Researcher: The target is an XRE family transcriptional regulator from Euryarchaeota: MGLKSPCEEVALKVLPMIRGELARELVERGLSKKEVAEILGVTVAAISQYTKGKRGVLKDERIRENIKDLAEEIVSGKIKGDDLSRKICEICGMIRKNAEQS

The starting nanobody, numbered sequentially along its chain, is: QVQLQESGGGLVQPGGSLRLSCAASGLTFSSYFASWYRQAPGKERELVATTIPNGNVTQYADSVKGRFTISRDNAKNTVSLQMNSLKPEDTAVYYCNLGRYRRGYYYPYWGQGTQVTVSS

In silico complex, binder last:
Amino acid sequence: MGLKSPCEEVALKVLPMIRGELARELVERGLSKKEVAEILGVTVAAISQYTKGKRGVLKDERIRENIKDLAEEIVSGKIKGDDLSRKICEICGMIRKNAEQS
Amino acid sequence: QVQLQESGGGLVQPGGSLRLSCAASGLTFSSYFASWYRQAPGKERELVATTIPNGNVTQYADSVKGRFTISRDNAKNTVSLQMNSLKPEDTAVYYCNLGRYRRGYYYPYWGQGTQVTVSS
């Protein structure tokens, strides 16, 4: 494969970390893997892999708390329209900003 | 054709109880989050209670915890709200909401609403 743009690196590295942590939080809160897959737009096989993975890949406590808050909002029915996609983008930006500061 | 029909609203004295019901047709009910919202005159619509598609997890607004109970029956395509210890502050139009997430987007259906009035 050729050179990767910053957007491709976000898609390959950052989004799977967010999806993985969010998937674990949603399963812990009682959603089935099928339901989580539909919410996140991925396969059930991907959710199974995320939930078997290591916890704590995201070490920034603020970022982890934002993901937990997002999971609670999803289960509580507080996420409307495209709010989920926008909130994931915000968390992605936080991770990228932290990496730049390191 | 998707239809949501609420019932069970009415006039009740403070301390009384009501049970709201929402019957759904035209969709695969068991795939939807089910919620009740309310809107008092001059206020924004607020979430009251929600339950996940399988019914095993419920969440409530702080103002109704311990007094209201949401439940769903996926065999009958209904979601209900048992409202106990009603207060004048609970006076509002109550709306049934069914929503489904698809690839990060939430797609809602709304009922027409049923009036609940708590007054001496």

All structures and outcomes here are computed predictions, and none has been tested experimentally.

Is the variant with Phe33 to Tyr in CDR1 and Arg102 to Lys in CDR3 predicted to improve on the starting design?

Modeller: No, it's a predicted step backward. Phe33 rests against the target's Leu31, Ile39 and Val75, while Arg102 only grazes the target's Glu38. The variant has no reliable placement on the target. An added hydroxyl may suit that hydrophobic patch poorly, but this pair alone cannot show which mutation is responsible.

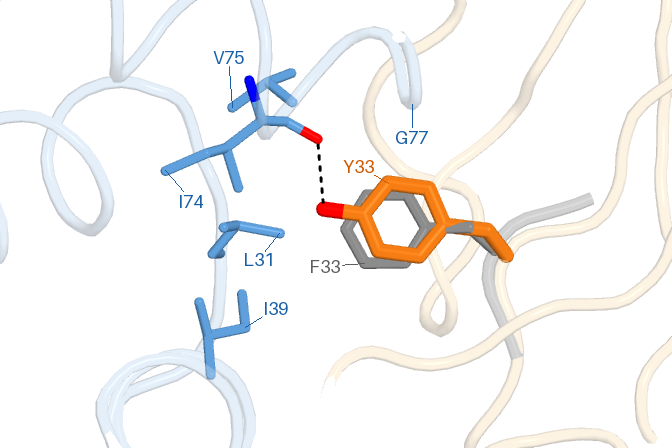
Phe33 to Tyr near the target's Leu31, Ile39 and Val75, with the old side chain gray, the new one orange and target residues blue. Here and below, any dashes link polar atoms that lie close in one sampled model; the description keeps to bonds found in a majority of the models.

Researcher: What is the expected binding outcome of Arg102 to Lys alone?

Modeller: Probably unchanged binding. Lysine keeps the positive charge and just brushes the target's Glu38 and Ile39. That points to Tyr33 as the likely problem in the previous pair. The starting design stays.

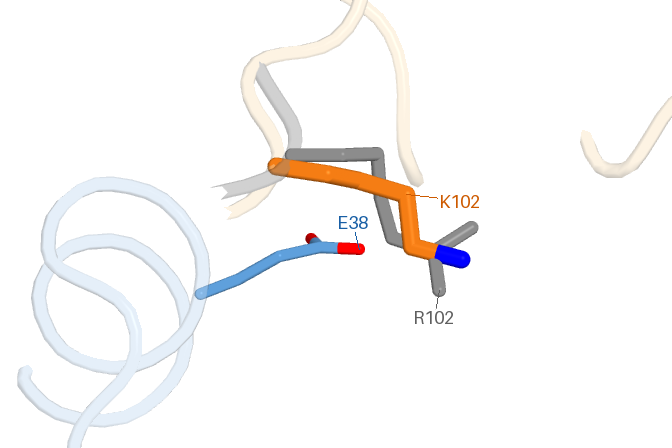
Arg102 to Lys beside the target's Glu38.

Researcher: What happens to binding if we go with Tyr105 to Lys in CDR3?

Modeller: It is predicted to get much weaker. Tyr105 lies against the target's Asp82, and with lysine the complex becomes uncertain. A positive charge looks attractive beside an aspartate, but the ring's broad surface may matter more.

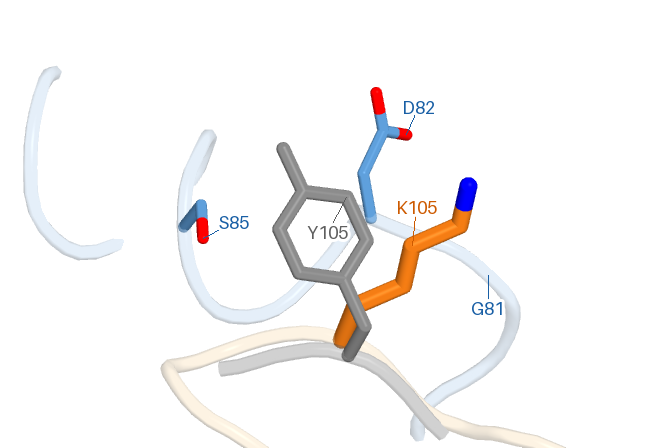
Tyr105 to Lys near the target's Gly81, Asp82 and Ser85.

Researcher: Does Asn97 to Ile, at the base of CDR3, reduce the predicted affinity?

Modeller: No, it leaves it about as is. Neither side chain makes lasting contact with the target. The hydrogen bond from the binder's framework Tyr37 to the backbone of the target's Gly77 disappears, at no evident cost. We keep Asn97.

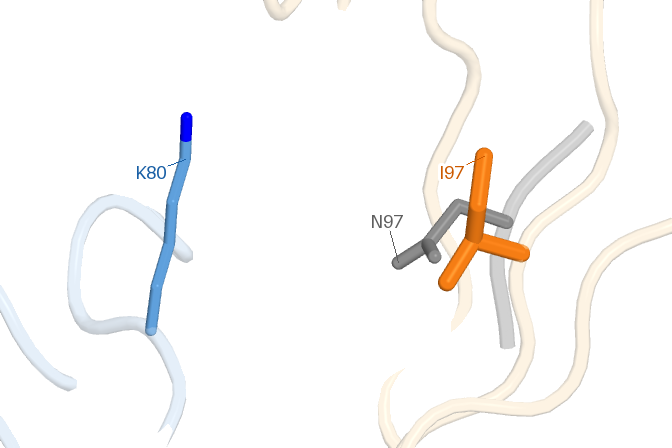
Asn97 to Ile, shown with the target's Lys80.

Researcher: Characterise the effect of Arg100 to Tyr, in CDR3, on binding.

Modeller: Unfavourable: predicted binding suffers. Arg100 lies along the target's Glu38 and forms a salt bridge with it. The variant cannot be placed with confidence, plausibly because neutral tyrosine cannot replace that charge pairing.

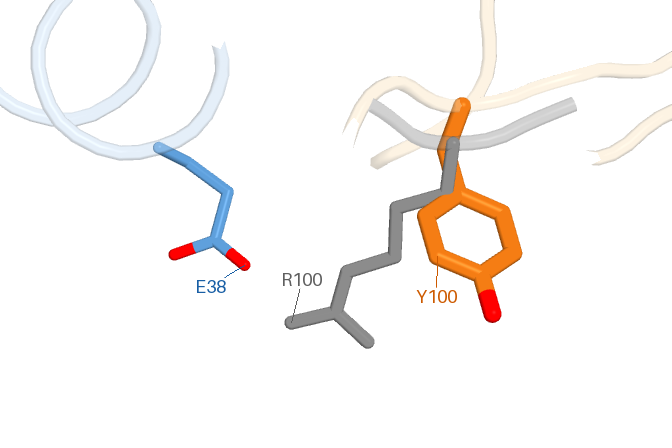
Arg100 to Tyr beside the target's Glu38.

Researcher: Is Phe33 to Tyr, together with Pro53 to Arg in CDR2, an improvement?

Modeller: No, it's predicted to be a large step backward, and the binding mode is uncertain. Pro53 sits against the target's Glu35. Arginine could in principle pair with that acid, but gives up proline's backbone rigidity. Since Tyr33 is already suspect, Arg53's share is unknown.

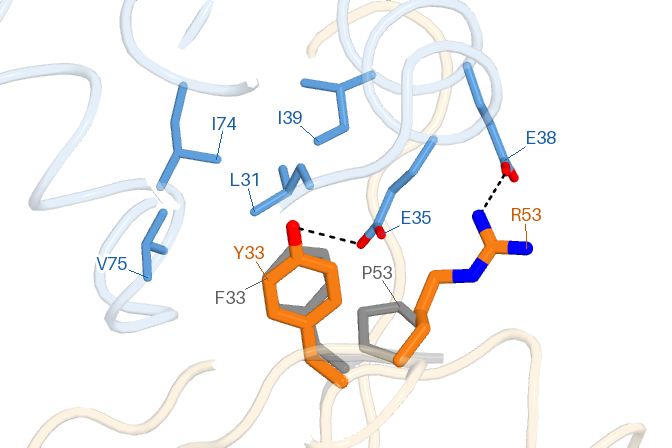
Phe33 to Tyr and Pro53 to Arg near the target's Leu31, Glu35, Ile39 and Val75.

Researcher: What is the expected outcome of Tyr101 to Ile in CDR3?

Modeller: Probably improved binding, making this the best design so far. Tyr101 touches the target's Ile39, Ile74 and Ile79, and isoleucine keeps Ile39 and Ile79. A compact aliphatic side chain may fit this hydrophobic cluster more comfortably. The binder's Asn54 also gains contact and hydrogen bonding with the target's Glu35, while Tyr37 loses its bond to the target's Gly77.

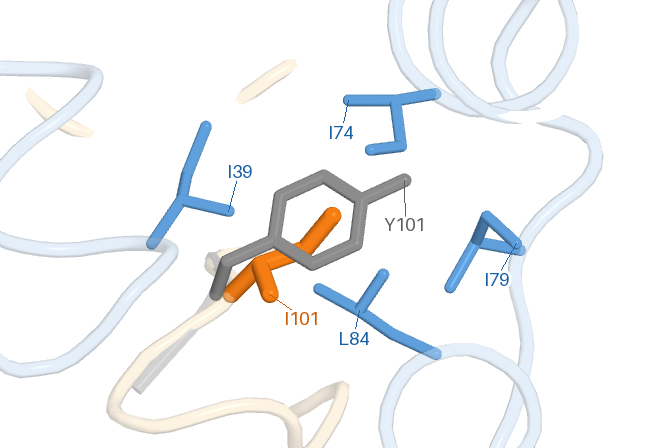
Tyr101 to Ile among the target's Ile39, Ile74, Ile79 and Leu84.

Researcher: With Ile101 in place, what happens if we go with Ile52 to Leu in CDR2?

Modeller: Predicted binding gets much weaker, so Ile52 stays. Both side chains touch the target's Gly30, Leu31 and Val75, which doesn't explain the drop. Their neighbours do shift: the binder's Phe33 leaves the target's Ile39 for Leu31 and Val75, Thr50 loses the target's Gly77, and Tyr37 trades its hydrogen bond to the target's Lys80 for one to the Gly77 backbone.

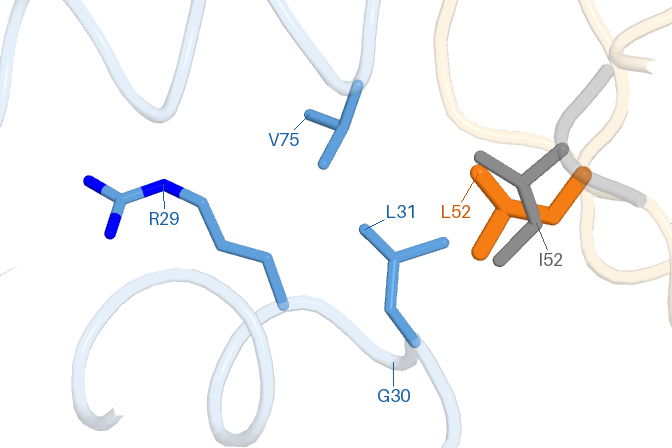
Ile52 to Leu beside the target's Gly30, Leu31 and Val75.

Researcher: Does Gly104 to Tyr in CDR3 reduce the predicted affinity?

Modeller: No, it raises it, and this becomes the best design so far. Gly104 hydrogen-bonds through its backbone to the target's Ser85 and the backbone of Ile39. Tyrosine keeps the Ile39 bond, settles against the target's Leu40, Leu84, Ser85 and Ile88, and hydrogen-bonds to Arg19 and the Leu40 backbone. It seems to fill a hydrophobic site with polar partners for its hydroxyl, outweighing the loss of the binder's Asn54 contacts with the target's Glu35.

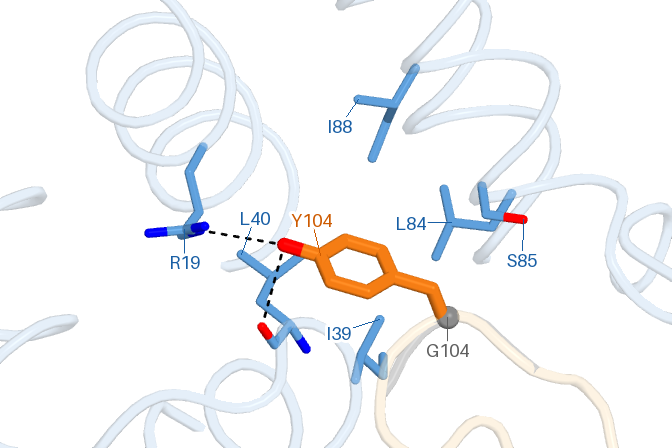
Gly104 to Tyr among the target's Arg19, Leu40, Leu84 and Ile88.

Researcher: On that design, characterise the effect of Ile52 to Tyr with Val57 to Leu, both in CDR2.

Modeller: Strongly unfavourable: predicted binding suffers, and no dependable complex emerges. Ile52 nestles against the target's Gly30, Leu31 and Val75, while Val57 only skims the target's Arg29 and Gly30. Both replacements are larger, so crowding is plausible, but neither can be singled out.

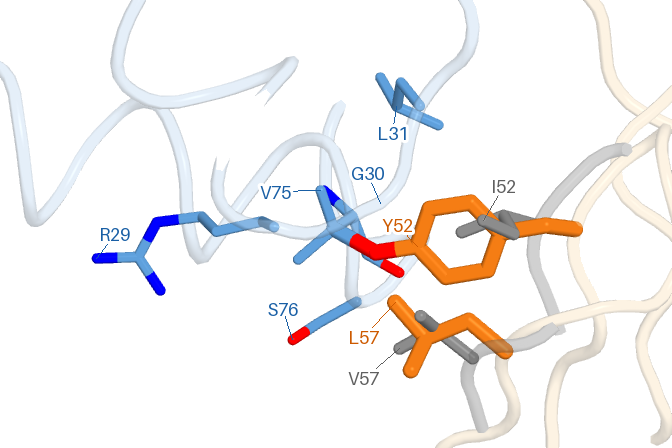
Ile52 to Tyr and Val57 to Leu near the target's Arg29, Gly30, Leu31 and Val75.

Researcher: Is Phe33 to Leu with Ile52 to Leu an improvement over the best design so far?

Modeller: Yes, a predicted improvement, and both are carried forward. Phe33 by now touches the target's Leu31, Ile74 and Val75, whereas Leu33 touches only Val75. Leu52 keeps the target's Gly30, Leu31 and Val75. The binder's Thr50 leaves the target's Gly77 and hydrogen-bonds to the Ser76 backbone, Thr58 bonds to the target's Val75 backbone, and framework Leu47 meets the target's Lys78.

Researcher: Why might Leu52 fare differently here?

Modeller: A smaller residue at 33 may make room for it and let CDR2 settle closer. But Tyr104 has also arrived since the earlier variant, and Leu33 has not been tried alone, so the credit belongs to the pair in this setting.

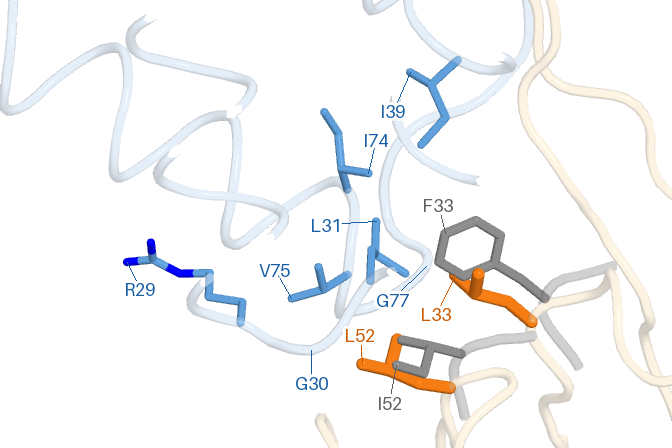
Phe33 to Leu and Ile52 to Leu near the target's Gly30, Leu31, Ile74 and Val75.

Researcher: What is the expected outcome of Tyr106 to Arg in CDR3?

Modeller: Probably greatly diminished binding. Tyr106 lies across the target's Ile79, Lys80 and Gly81, with a backbone-to-backbone hydrogen bond to Gly81. The arginine variant finds no convincing position. Losing the flat ring may loosen this stretch, and a positive charge near the target's Lys80 could add to the cost.

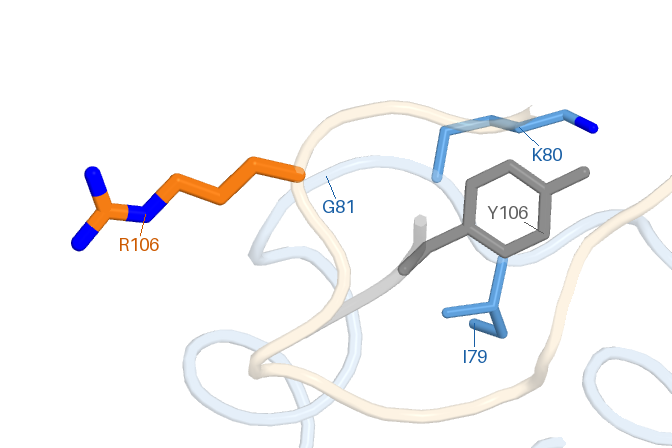
Tyr106 to Arg, with the variant laid onto the earlier design's pose, near the target's Ile79, Lys80 and Gly81.

Researcher: What happens to binding if we go with Tyr104 to Gly?

Modeller: It is predicted to get much weaker, and the placement becomes unreliable. Glycine could still make the backbone bond to the target's Ile39, but has no side chain to reach Arg19, Leu40, Leu84 or Ile88. This reversal supports Tyr104 as an anchor.

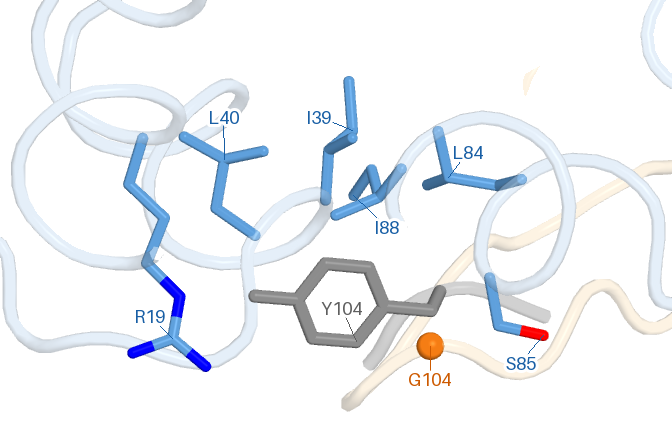
Tyr104 to Gly among the target's Arg19, Leu40, Leu84 and Ile88.

Researcher: Does Thr58 to Asn with Gln59 to Leu, both in CDR2, reduce the predicted affinity?

Modeller: Yes, it reduces it sharply. Thr58 touches the target's Val75 and hydrogen-bonds to its backbone and to Ser76, whereas Asn58 makes no lasting contact. Gln59 touches the target's Ser76 and Lys78, while Leu59 touches Val75 and Ser76. The binder's Leu47 gains the target's Ser76, but Asn54 loses its bond to the target's Gly30 backbone. Lost hydrogen bonding is a plausible cause, though the mutations aren't separated.

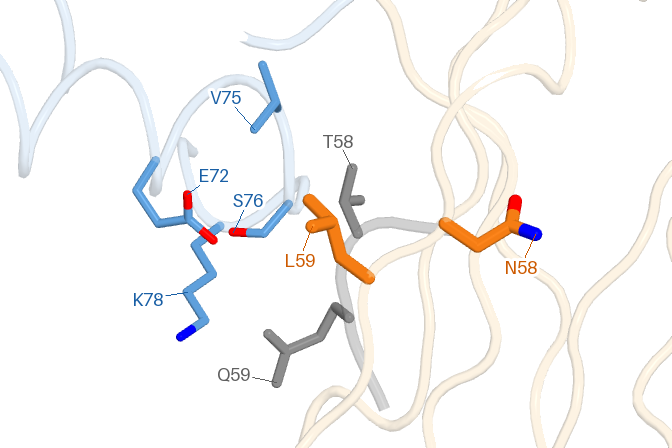
Thr58 to Asn and Gln59 to Leu near the target's Val75, Ser76 and Lys78.

Researcher: Characterise the effect of Ile101 to Trp.

Modeller: Strongly unfavourable: predicted binding suffers. Ile101 now touches the target's Ile39, Ile74 and Ile79. Tryptophan keeps these, adds Leu84 and hydrogen-bonds to the Ile74 backbone. However, the binder's Tyr106 moves from the target's Ile79 to Gly77, Tyr37 loses its bond to the target's Lys80, and Thr58 loses its bond to the target's Ser76. The bulky ring probably gains its contacts by displacing the rest of the interface.

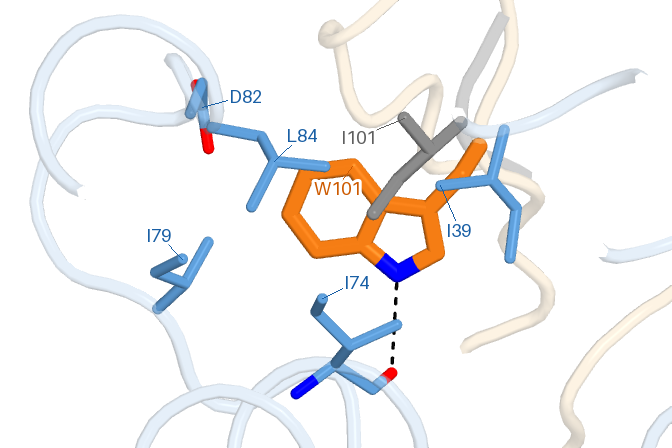
Ile101 to Trp among the target's Ile39, Ile74, Ile79 and Leu84.

Researcher: Is Tyr106 to Asn an improvement over the best design so far?

Modeller: No, it's a large predicted step backward, with no trustworthy binding mode. Asparagine is neutral, so charge alone cannot explain both results at this position. The likelier common cause is losing the ring that covers the target's Ile79, Lys80 and Gly81.

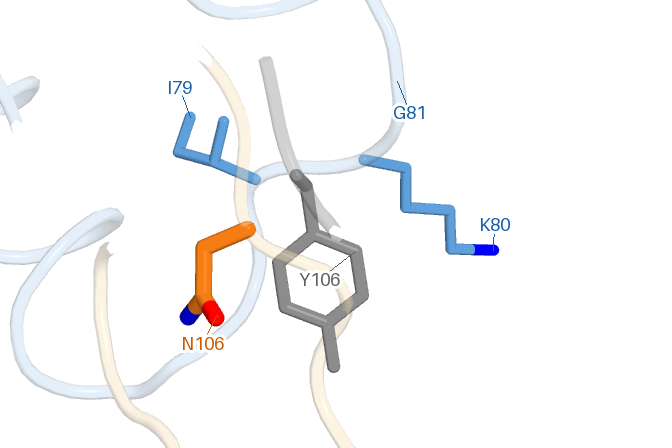
Tyr106 to Asn beside the target's Ile79, Lys80 and Gly81.

Researcher: What is the expected outcome of Asn54 to Arg in CDR2 with Ile101 to Thr?

Modeller: Probably greatly diminished binding. Asn54 hydrogen-bonds to the backbone of the target's Gly30, whereas Arg54 leans on the target's Ser32. Smaller, more polar Thr101 keeps the target's Ile39 but loses Ile74 and Ile79. The binder's Tyr37 and Thr58 also lose their bonds to the target's Lys80 and Ser76, respectively. Either mutation could be responsible.

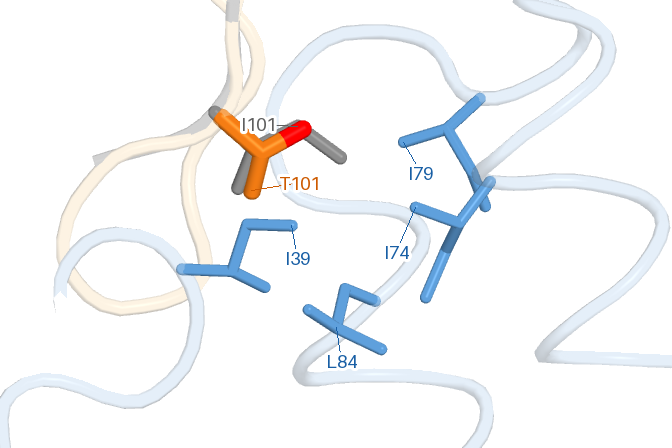
Ile101 to Thr among the target's Ile39, Ile74, Ile79 and Leu84.

Researcher: What happens to binding if we go with Asn54 to Tyr?

Modeller: It is predicted to get much weaker. Tyrosine gives up the bond to the target's Gly30 and contacts Leu31, Glu35 and Val75 instead. The binder seems to shift: Leu33 meets the target's Gly77, and Leu52 and Gln59 make new contacts with the target's Ser76. Meanwhile Tyr37, Leu47 and Thr50 lose interactions with the target's Lys80, Lys78 and Ser76, respectively. A large residue here probably disturbs the overall fit.

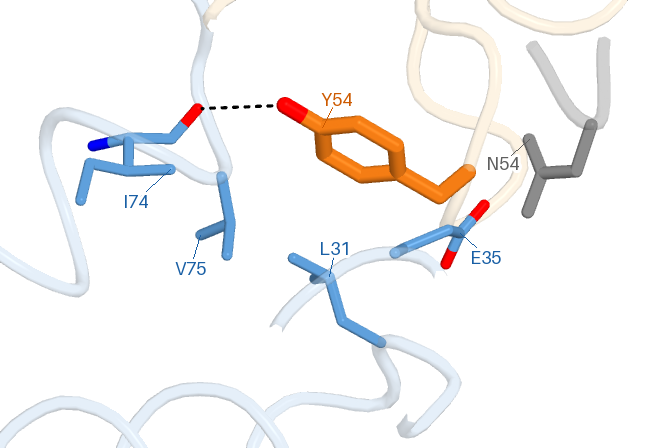
Asn54 to Tyr, with the old binder laid onto the new pose, near the target's Leu31, Glu35 and Val75.

Researcher: Which design is best overall?

Modeller: The one carrying Phe33 to Leu, Ile52 to Leu, Tyr101 to Ile and Gly104 to Tyr. It is predicted to bind far better than the start, with a confidently modelled interface. Its sequence is: QVQLQESGGGLVQPGGSLRLSCAASGLTFSSYLASWYRQAPGKERELVATTLPNGNVTQYADSVKGRFTISRDNAKNTVSLQMNSLKPEDTAVYYCNLGRIRRYYYYPYWGQGTQVTVSS

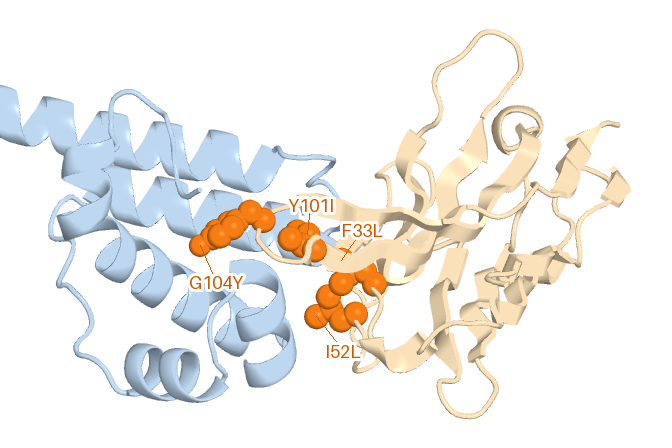
The whole final complex, with the target pale blue, the binder pale orange and side chains that differ from the start as orange spheres.

Researcher: What does this target want from a binder?

Modeller: In CDR3, the predictions favour a medium-sized aliphatic residue at 101 against the target's Ile39, Ile74 and Ile79, and a tyrosine at 104 reaching the target's Leu40, Leu84, Ile88 and Arg19. They favour keeping the rings at 105 and 106 over the target's Ile79 to Asp82, and Arg100 paired with the target's Glu38. Backbone hydrogen bonds from the binder's 103, 104 and 106 also tie this loop to the target.

In CDR1 and CDR2, they favour the leucine pair at 33 and 52 around the target's Val75. Small polar residues, Thr50, Asn54 and Thr58, suit the exposed backbone of the target's Ser76, Gly30 and Val75, respectively.

They argue against bulky rings at 54 and 101, probably tyrosine at 33, and trading the tyrosines at 104 to 106 for glycine or charged or small polar residues. A side chain that touches more of the target is a poor bargain when its neighbours lose their hold.